Tuning a nanobody against NrdI

On the NrdI protein of Rhizobium etli, a short loop runs into a strand beside a helix, forming a patch of hydrophobic side chains bordered by charged ones. This is the surface covered by the 122-residue nanobody that we follow here. All structures and outcomes below are computed predictions, and none comes from an experiment.

The target sequence: MGLIVYYSSRSENTHRFVARLGLRAARIPASGADAFHIREPFVLVVPTYSSGDGKGAVPKQVIRCLNDAENRKHIRGVIAAGNSNFGETYGLAGDVISRKCQVPYLYRFELMGTEEDVANVKHGMERFWTREQL

The starting nanobody: EVQLVESGGGVVQPGGSLRLSCAASGFTFSIDHMYWYRQAAGIERELIASINSDGGTKYVDSVKGRFTISRDNSENTMYLQMNSLRAEDTGLYYCARNKYLFQEGPGKYLYWGQGTLVTVSS

The predicted pose of the binder on its target:
Amino acid sequence: MGLIVYYSSRSENTHRFVARLGLRAARIPASGADAFHIREPFVLVVPTYSSGDGKGAVPKQVIRCLNDAENRKHIRGVIAAGNSNFGETYGLAGDVISRKCQVPYLYRFELMGTEEDVANVKHGMERFWTREQL
Amino acid sequence: EVQLVESGGGVVQPGGSLRLSCAASGFTFSIDHMYWYRQAAGIERELIASINSDGGTKYVDSVKGRFTISRDNSENTMYLQMNSLRAEDTGLYYCARNKYLFQEGPGKYLYWGQGTLVTVSS
Repeated sequence: MGLIVYYSSRSENTHRFVARLGLRAARIPASGADAFHIREPFVLVVPTYSSGDGKGAVPKQVIRCLNDAENRKHIRGVIAAGNSNFGETYGLAGDVISRKCQVPYLYRFELMGTEEDVANVKHGMERFWTREQL
Repeated sequence: EVQLVESGGGVVQPGGSLRLSCAASGFTFSIDHMYWYRQAAGIERELIASINSDGGTKYVDSVKGRFTISRDNSENTMYLQMNSLRAEDTGLYYCARNKYLFQEGPGKYLYWGQGTLVTVSS
């Protein structure tokens, strides 16, 4: 169907969520030394960083990936992980990317997500890609 | 910035008609689900109509057959045509959209406009 592109920190929370989706996925490397090229439409799954002021909400690895115009032209939407203990900045990376890349903010979940989150995202992705002609 | 701006409210007699507009910006309108809510004085906002990205519509029973929701994706605008208006239709009318495309939801998952006032009086 479509591609999931994601970044996950050492906690592996985002990786565990993506693995439970069972969809085709590619992980953004932690190291800037590796070239990472995306040549097809994708949805980004991204953790949110920051303790509440919004600075640095998007991981540097994700910023580097999307600053490459050949990758950036393929993004179709964003899903963000967060921690609701951060209040209103919970999932702020999704807002930043949605605005900057002009793509919809598709879903927000905490940590590694619940079974309900996994089910909602699976269902949403199926409907979403049908409309994107993939 | 996501913005939703309602217009077209006014004073009308029972049996009359009004057409409300909701101008949208700051998001990809063509793939969003959109909603109309209304709020009478002292009452919670109530959902009255919805339209999905495919143009599929839903209505609550109290407005079914009298109100028509529509959208024009080239103008980033949603409409509510209100016919056969009744006194109980008086209230502040809001447009709304989901904060998260995959999650349809009550109040806290919606962006809201500022509202446009509809008064139906004899």

Residues are numbered sequentially along each chain, not by an antibody scheme. Of the nanobody's three binding loops, CDR3 makes most of the starting contacts. Its Tyr100, Leu101, Phe102 and Gln103 lie along the target from Pro104 to Arg108, and the middle pair also reach the helix. Ile31 in CDR1 rests on target Pro104, while Asp54 in CDR2 forms a salt bridge with target Arg131. Each step makes one or more changes to the running best, and only a variant that ranks higher takes its place.

Step 1. The bottom line on Phe102Tyr is poorer predicted binding. Binder Phe102 forms a backbone hydrogen bond with target Leu106 and nestles among Leu106, Tyr107, Gly124, Met125 and Phe128. Tyrosine adds only a hydroxyl, yet the variant cannot be placed reliably on the target. A polar tip may be unwelcome in such hydrophobic surroundings. The starting design stays.

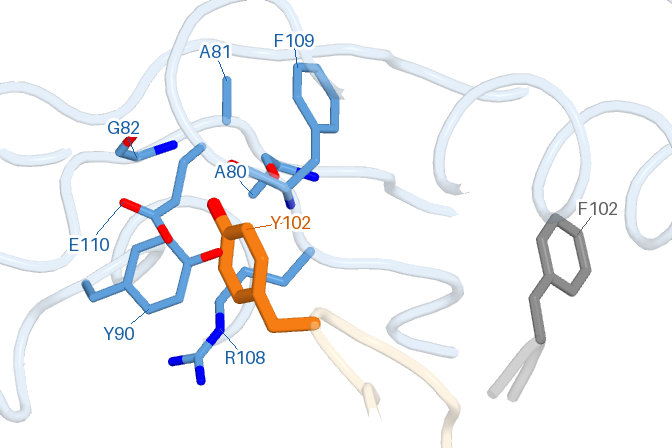
Phe102Tyr laid onto the earlier pose, with the old side chain gray, the new one orange, and target residues including Tyr90, Arg108 and Phe109 blue. Throughout, dashed lines are the polar contacts of just the one model drawn; the text counts only contacts that most of the models share.

Step 2. If Tyr100Phe and Phe102Val are tested together, they are expected to come out behind the running best. Binder position 100 loses the hydroxyl available to bond with target Arg108, and position 102 trades its ring for a short, branched side chain. Valine may be too small to reach the helix, but with no dependable pose and two changes at once, the cause is uncertain. The pair is dropped.

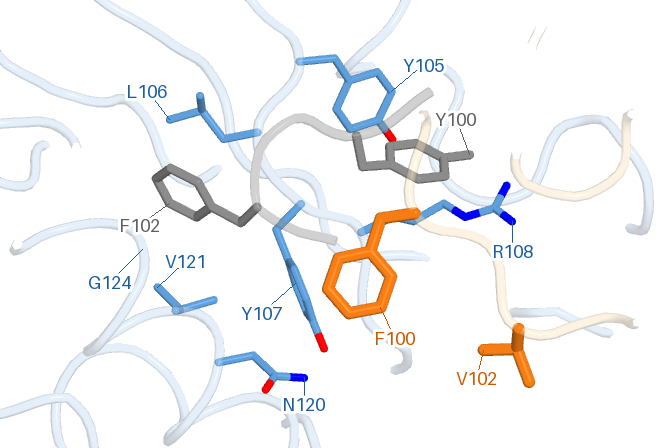
Tyr100Phe and Phe102Val laid onto the earlier pose, near target Tyr105 through Arg108, Val121 and Gly124.

Step 3. Tyr100Phe alone probably makes a better binder, according to the prediction. The ring gives up its hydrogen bond to target Arg108, still lies against Tyr105 and Arg108, and now meets Tyr107, which binder Gln103 leaves. Elsewhere, binder Lys99 gains a salt bridge to target Asp95, and binder Ile31 and His33 reach target Arg127. These gains seem to outweigh the lost bond, and Phe100 is carried forward.

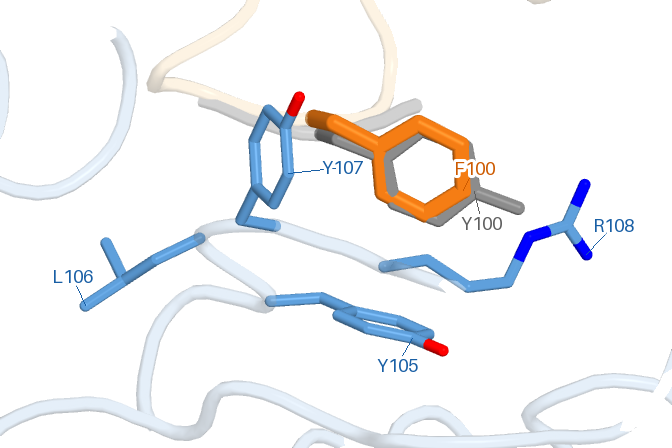
Tyr100Phe beside target Tyr105, Leu106, Tyr107 and Arg108.

Step 4. Evaluated on this new background, Phe102Tyr is predicted to bind far more weakly than the running best. The pocket around binder Phe102 now includes target Val121, and the tyrosine variant again yields no trustworthy pose. The change at binder position 100 apparently does nothing to accommodate the hydroxyl, so phenylalanine remains.

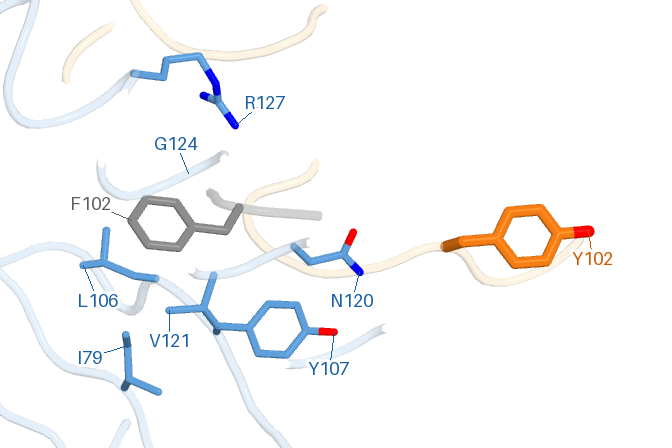
Phe102Tyr laid onto the earlier pose, among target Ile79, Leu106, Tyr107, Val121 and Gly124.

Step 5. Following Ser53Asp and Phe100Tyr, the target is expected to be bound better than by the running best. In CDR2, Ser53 only grazes target Arg127, whereas aspartate settles against it in a salt bridge. Binder Tyr100 recovers its hydrogen bond to target Arg108 but leaves Tyr107. Binder Phe27 also meets target Val103, while binder His33 and Leu101 let go of target Arg127. Since step 3 favors phenylalanine, the new charge pair is the likelier source of the gain, though it is never tried alone. Both changes are kept.

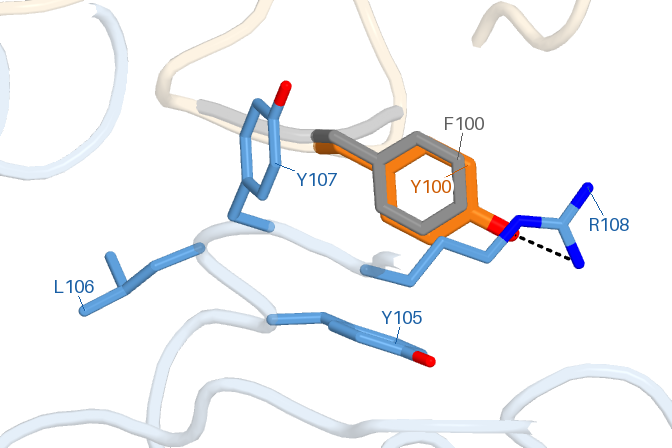
Phe100Tyr beside target Tyr105, Leu106, Tyr107 and Arg108.

Step 6. Modelling Asp32Trp suggests better binding to the target. Asp32, in CDR1, has no lasting contact with NrdI, and tryptophan merely brushes target Pro104 and Tyr105. Binder Phe102 regains target Val121, while binder Phe27 and Ile31 lose contacts. These small shifts do not clearly explain the gain. Trp32 joins the running best.

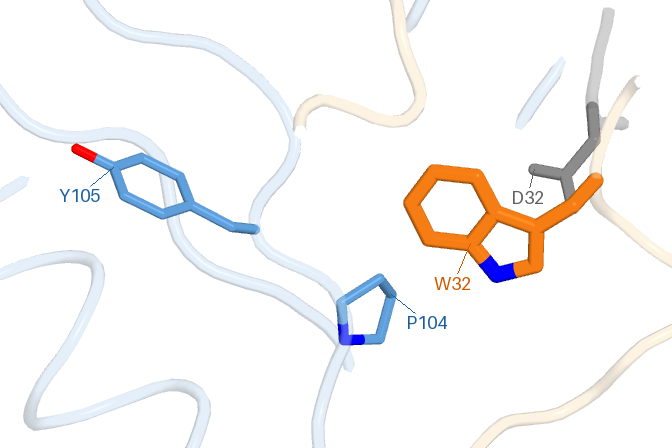
Asp32Trp near target Pro104 and Tyr105.

Step 7. For Ile31Trp, Tyr100Phe and Tyr109Ser together, the bottom line is improved predicted binding. Binder Ile31 leans on target Arg131, whereas the broader tryptophan spreads over Phe128, Arg131 and Glu132 of the helix. Binder Phe100 keeps its packing without the hydrogen bond to target Arg108. Further along CDR3, Ser109 gives up tyrosine's hydrogen bonds to target Glu88 and Arg108 and hardly reaches the surface. Binder Lys99 also ends up near the like charge of target Arg108. Better coverage of the helix may offset these apparent costs, but no single change can take the credit. All three go forward.

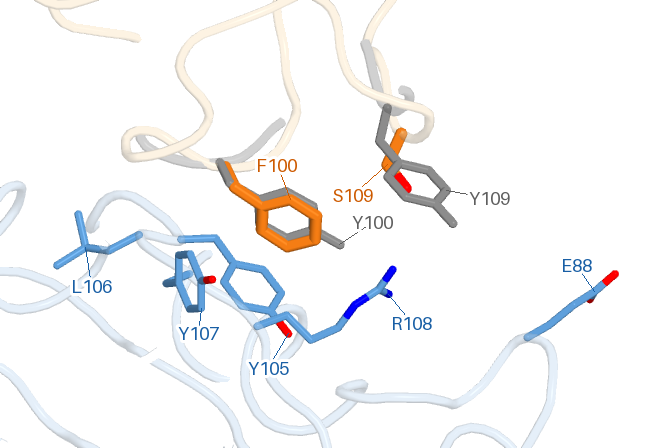
Tyr100Phe and Tyr109Ser with target Glu88 and Tyr105 through Arg108.

Step 8. Tested together, Trp31Leu, Phe100Tyr and Glu104Ser are expected to finish behind the running best. Binder Leu31 only skims target Arg131, giving up tryptophan's broad contact, and Ser104 in CDR3 loses glutamate's salt bridge to target Arg127. New hydrogen bonds, from binder Tyr100 to target Arg108 and from the backbone of binder Ser30 to target Arg131, do not appear to compensate. The blame cannot be divided, and none of the changes is kept.

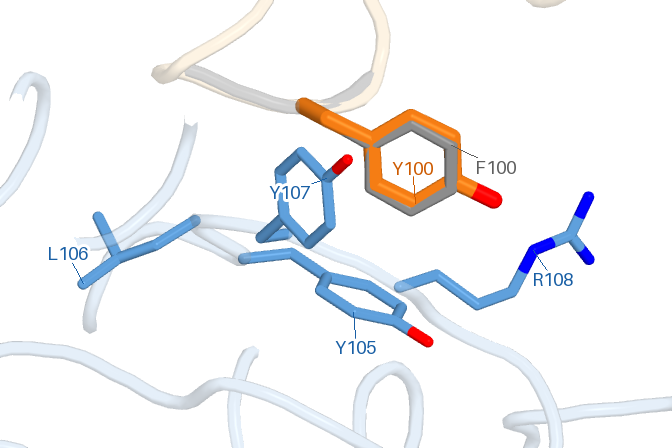
Phe100Tyr against the target stretch from Tyr105 to Arg108.

Step 9. Lys99Leu is predicted to make a much worse binder. In CDR3, Lys99 pairs its charge with target Asp95 and lies along Tyr105. Leucine removes the possible repulsion from target Arg108, but it also loses the salt bridge and scarcely meets Tyr105. Lysine's favorable contacts seem to be worth much more than its awkward neighbor costs, and it stays.

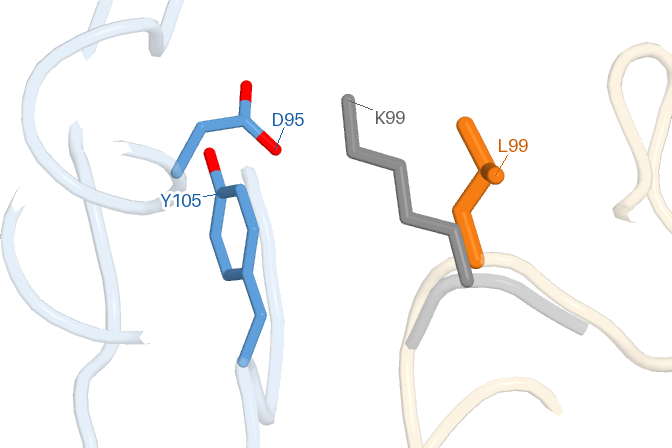
Lys99Leu near target Asp95 and Tyr105.

Step 10. On evaluation, Phe102Arg is computed to bind far more weakly than the running best. Arginine keeps the backbone hydrogen bond to target Leu106 but none of the ring's packing, and the nanobody adopts a different pose. Burying a charge among hydrophobic side chains is costly, which plausibly keeps arginine out of the pocket. The change is discarded.

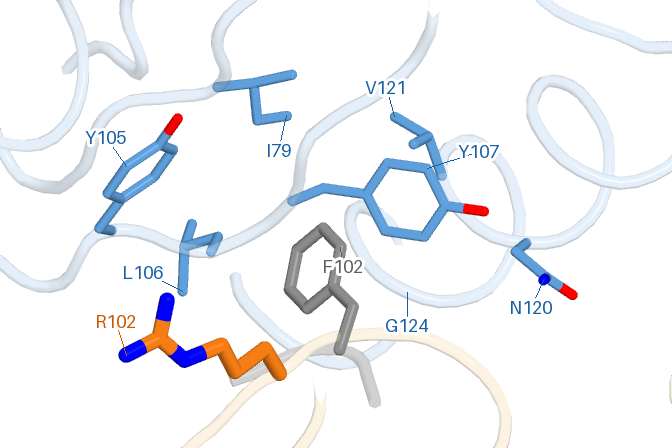
Phe102Arg with target residues including Ile79, Leu106, Tyr107 and Val121.

Step 11. Following Leu101Ile, the target is predicted to be bound far worse than by the running best. Binder Leu101 pairs its backbone with target Tyr105 and Leu106, and its side chain touches Leu106 and Phe128. Of these partners, isoleucine keeps only Leu106. The two side chains are the same size, so branching closer to the backbone probably spoils the fit. Although binder Phe100 gains target Leu106 and binder Phe102 gains target Ile79, leucine stays.

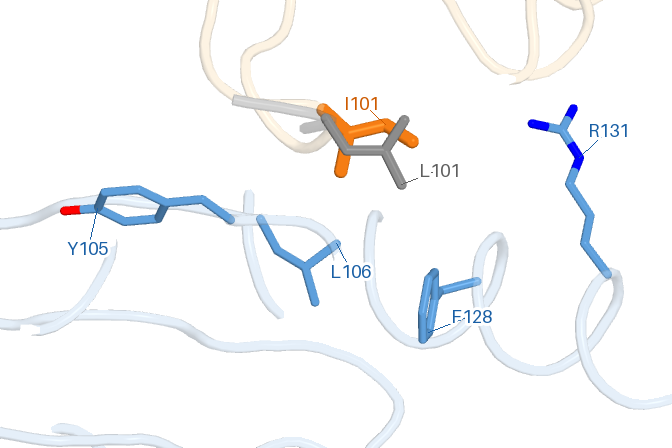
Leu101Ile among target Tyr105, Leu106, Phe128 and Arg131.

Step 12. The calculation for Phe102Met suggests poorer binding to the target. Methionine preserves the backbone bond and most of the pocket contacts, but misses target Phe128. Its hydrophobic character may explain why the setback is milder than with arginine, while its flexible chain seems an incomplete substitute for a flat ring. Phe102 is retained.

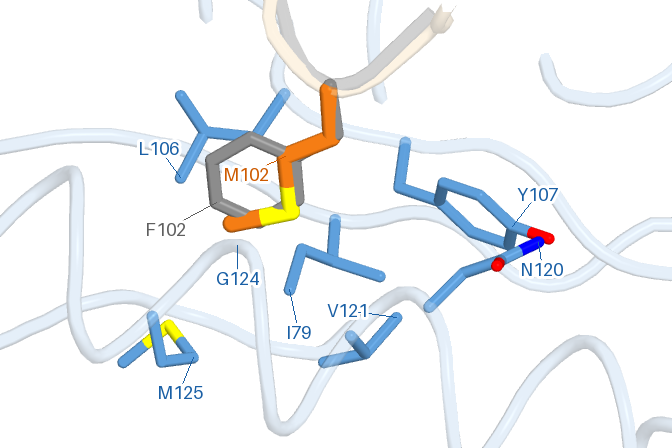
Phe102Met among target residues including Leu106, Tyr107, Val121 and Met125.

Step 13. The bottom line on Ser109Asn is that predicted binding is about the same. Serine is only just in contact with target Arg108, while the longer asparagine forms a hydrogen bond with it. Such a bond may gain little if it merely replaces bonds to water. The running best keeps Ser109.

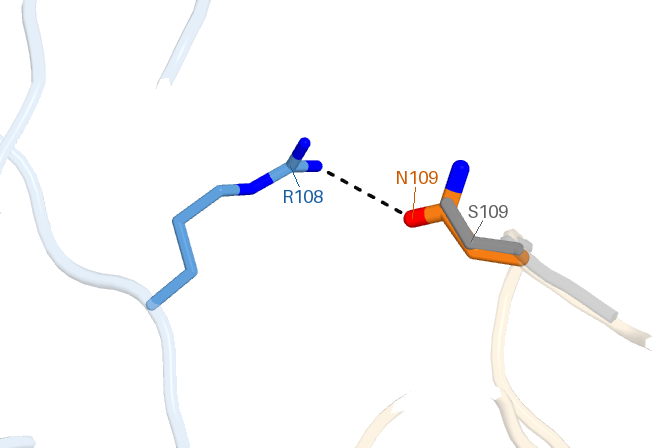
Ser109Asn beside target Arg108.

Step 14. If Phe100Lys and Leu101Tyr are tested, they are expected to come out far behind the running best. A flexible, charged chain replaces the ring lying on target Tyr105, Tyr107 and Arg108, and a bulky ring replaces the leucine against target Leu106 and Phe128. No reliable pose emerges, so repulsion from Arg108 and crowding near Phe128 are only possibilities. Both changes are dropped.

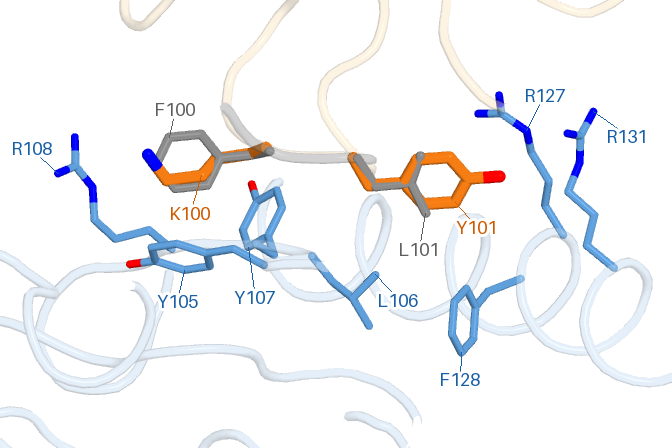
Phe100Lys and Leu101Tyr with target Tyr105 through Arg108, Arg127, Phe128 and Arg131.

Step 15. Gln103Gly is modelled as a much worse binder. In the running best, Gln103 has no persistent target contact, and glycine comes only faintly against target Leu106. However, the neighboring binder residue, Glu104, loses its salt bridge to target Arg127. Glycine frees the backbone, so the loss may reflect a loosened CDR3 loop. Glutamine remains.

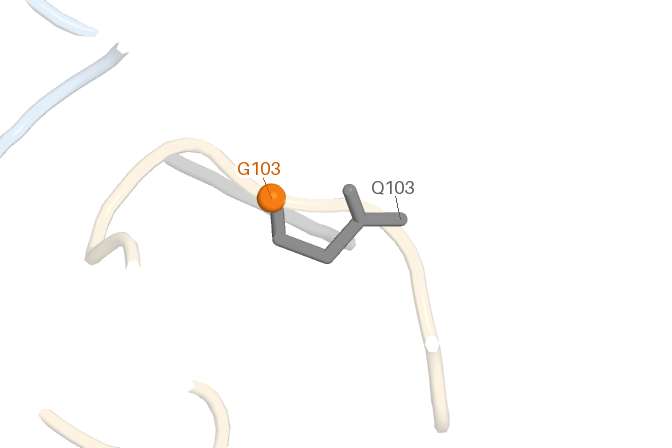
Gln103Gly, with no target residue close enough to be drawn.

Step 16. Evaluated on the current design, Phe102Tyr is predicted to bind far more weakly than the running best. This time there is a pose to inspect: tyrosine keeps all of phenylalanine's contacts and adds a hydrogen bond to the backbone of target Gly124. The contacts alone do not explain the loss. Stripping water from the hydroxyl and fitting it in may cost more than the bond returns, consistent with steps 1 and 4. Phe102 stays.

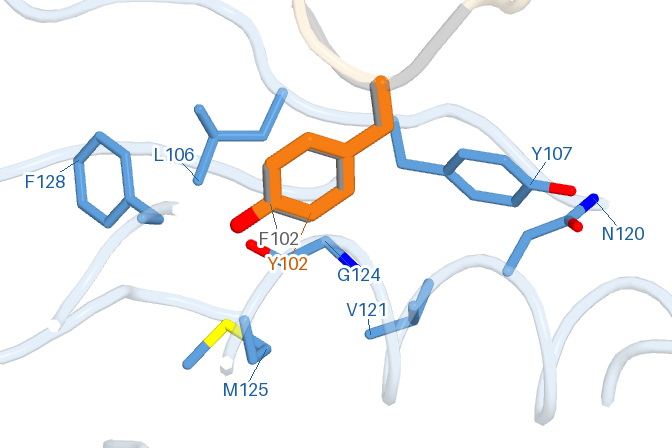
Phe102Tyr among target residues including Leu106, Tyr107, Gly124, Met125 and Phe128.

Step 17. Modelling Lys99Leu with Leu101Ile suggests far poorer binding to the target. The losses of steps 9 and 11 reappear: binder position 99 gives up its salt bridge to target Asp95, and position 101 loses target Phe128 and the backbone bond to Tyr105. Binder Ile101 reaches target Pro104 and binder Phe102 reaches target Ile79, but neither change rescues the other, and the pair is set aside.

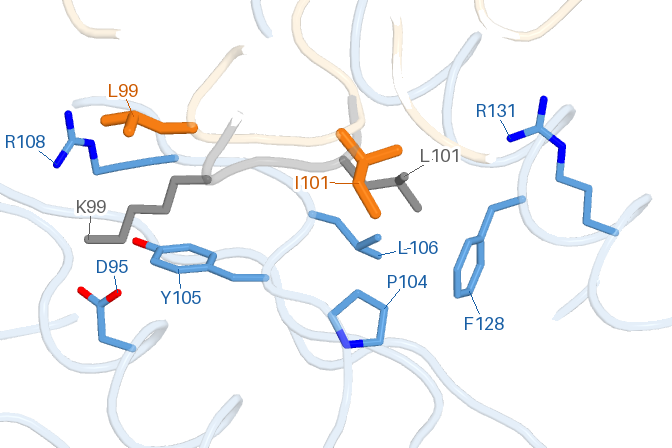
Lys99Leu and Leu101Ile with target residues including Asp95, Tyr105, Leu106 and Phe128.

The best design overall is the one from step 7, which differs from the start by Ile31Trp, Asp32Trp, Ser53Asp, Tyr100Phe and Tyr109Ser. Its predicted binding is far better than the starting design's, and its interface is modelled with confidence.

Its sequence: EVQLVESGGGVVQPGGSLRLSCAASGFTFSWWHMYWYRQAAGIERELIASINDDGGTKYVDSVKGRFTISRDNSENTMYLQMNSLRAEDTGLYYCARNKFLFQEGPGKSLYWGQGTLVTVSS

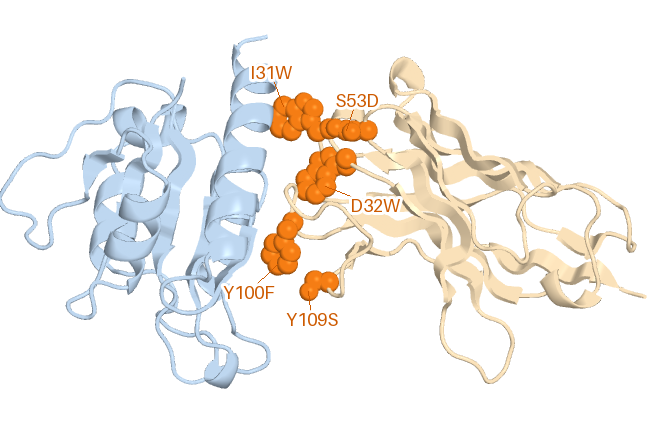
The whole final complex, with the target pale blue, the binder pale orange, and side chains that differ from the start as orange spheres.

So what does NrdI want from a binder? The predictions favor a hydrophobic CDR3 core whose backbone pairs with target Tyr105 and Leu106. Binder position 102 does best with phenylalanine, tucked between that stretch and the helix, and position 101 with leucine, reaching target Phe128. Position 100 suits an aromatic ring, with phenylalanine ahead of tyrosine in the one direct comparison.

Around this core, the predictions favor complementary charges: binder Lys99 facing target Asp95, binder Asp53 facing target Arg127 and Arg131, and binder Glu104 facing target Arg127. They also favor tryptophans in CDR1, with Trp31 covering the helix and Trp32 helping for less obvious reasons. The evidence for binder positions 31, 53 and 104 comes only from combined changes, and a hydrogen bond from position 109 appears optional.

The changes to avoid, by these predictions, are a hydroxyl, a positive charge or a ringless side chain at binder position 102, isoleucine at 101, leucine in place of the lysine at 99, and glycine at 103. On this surface, a close hydrophobic fit and paired charges appear to matter more than an extra side-chain hydrogen bond.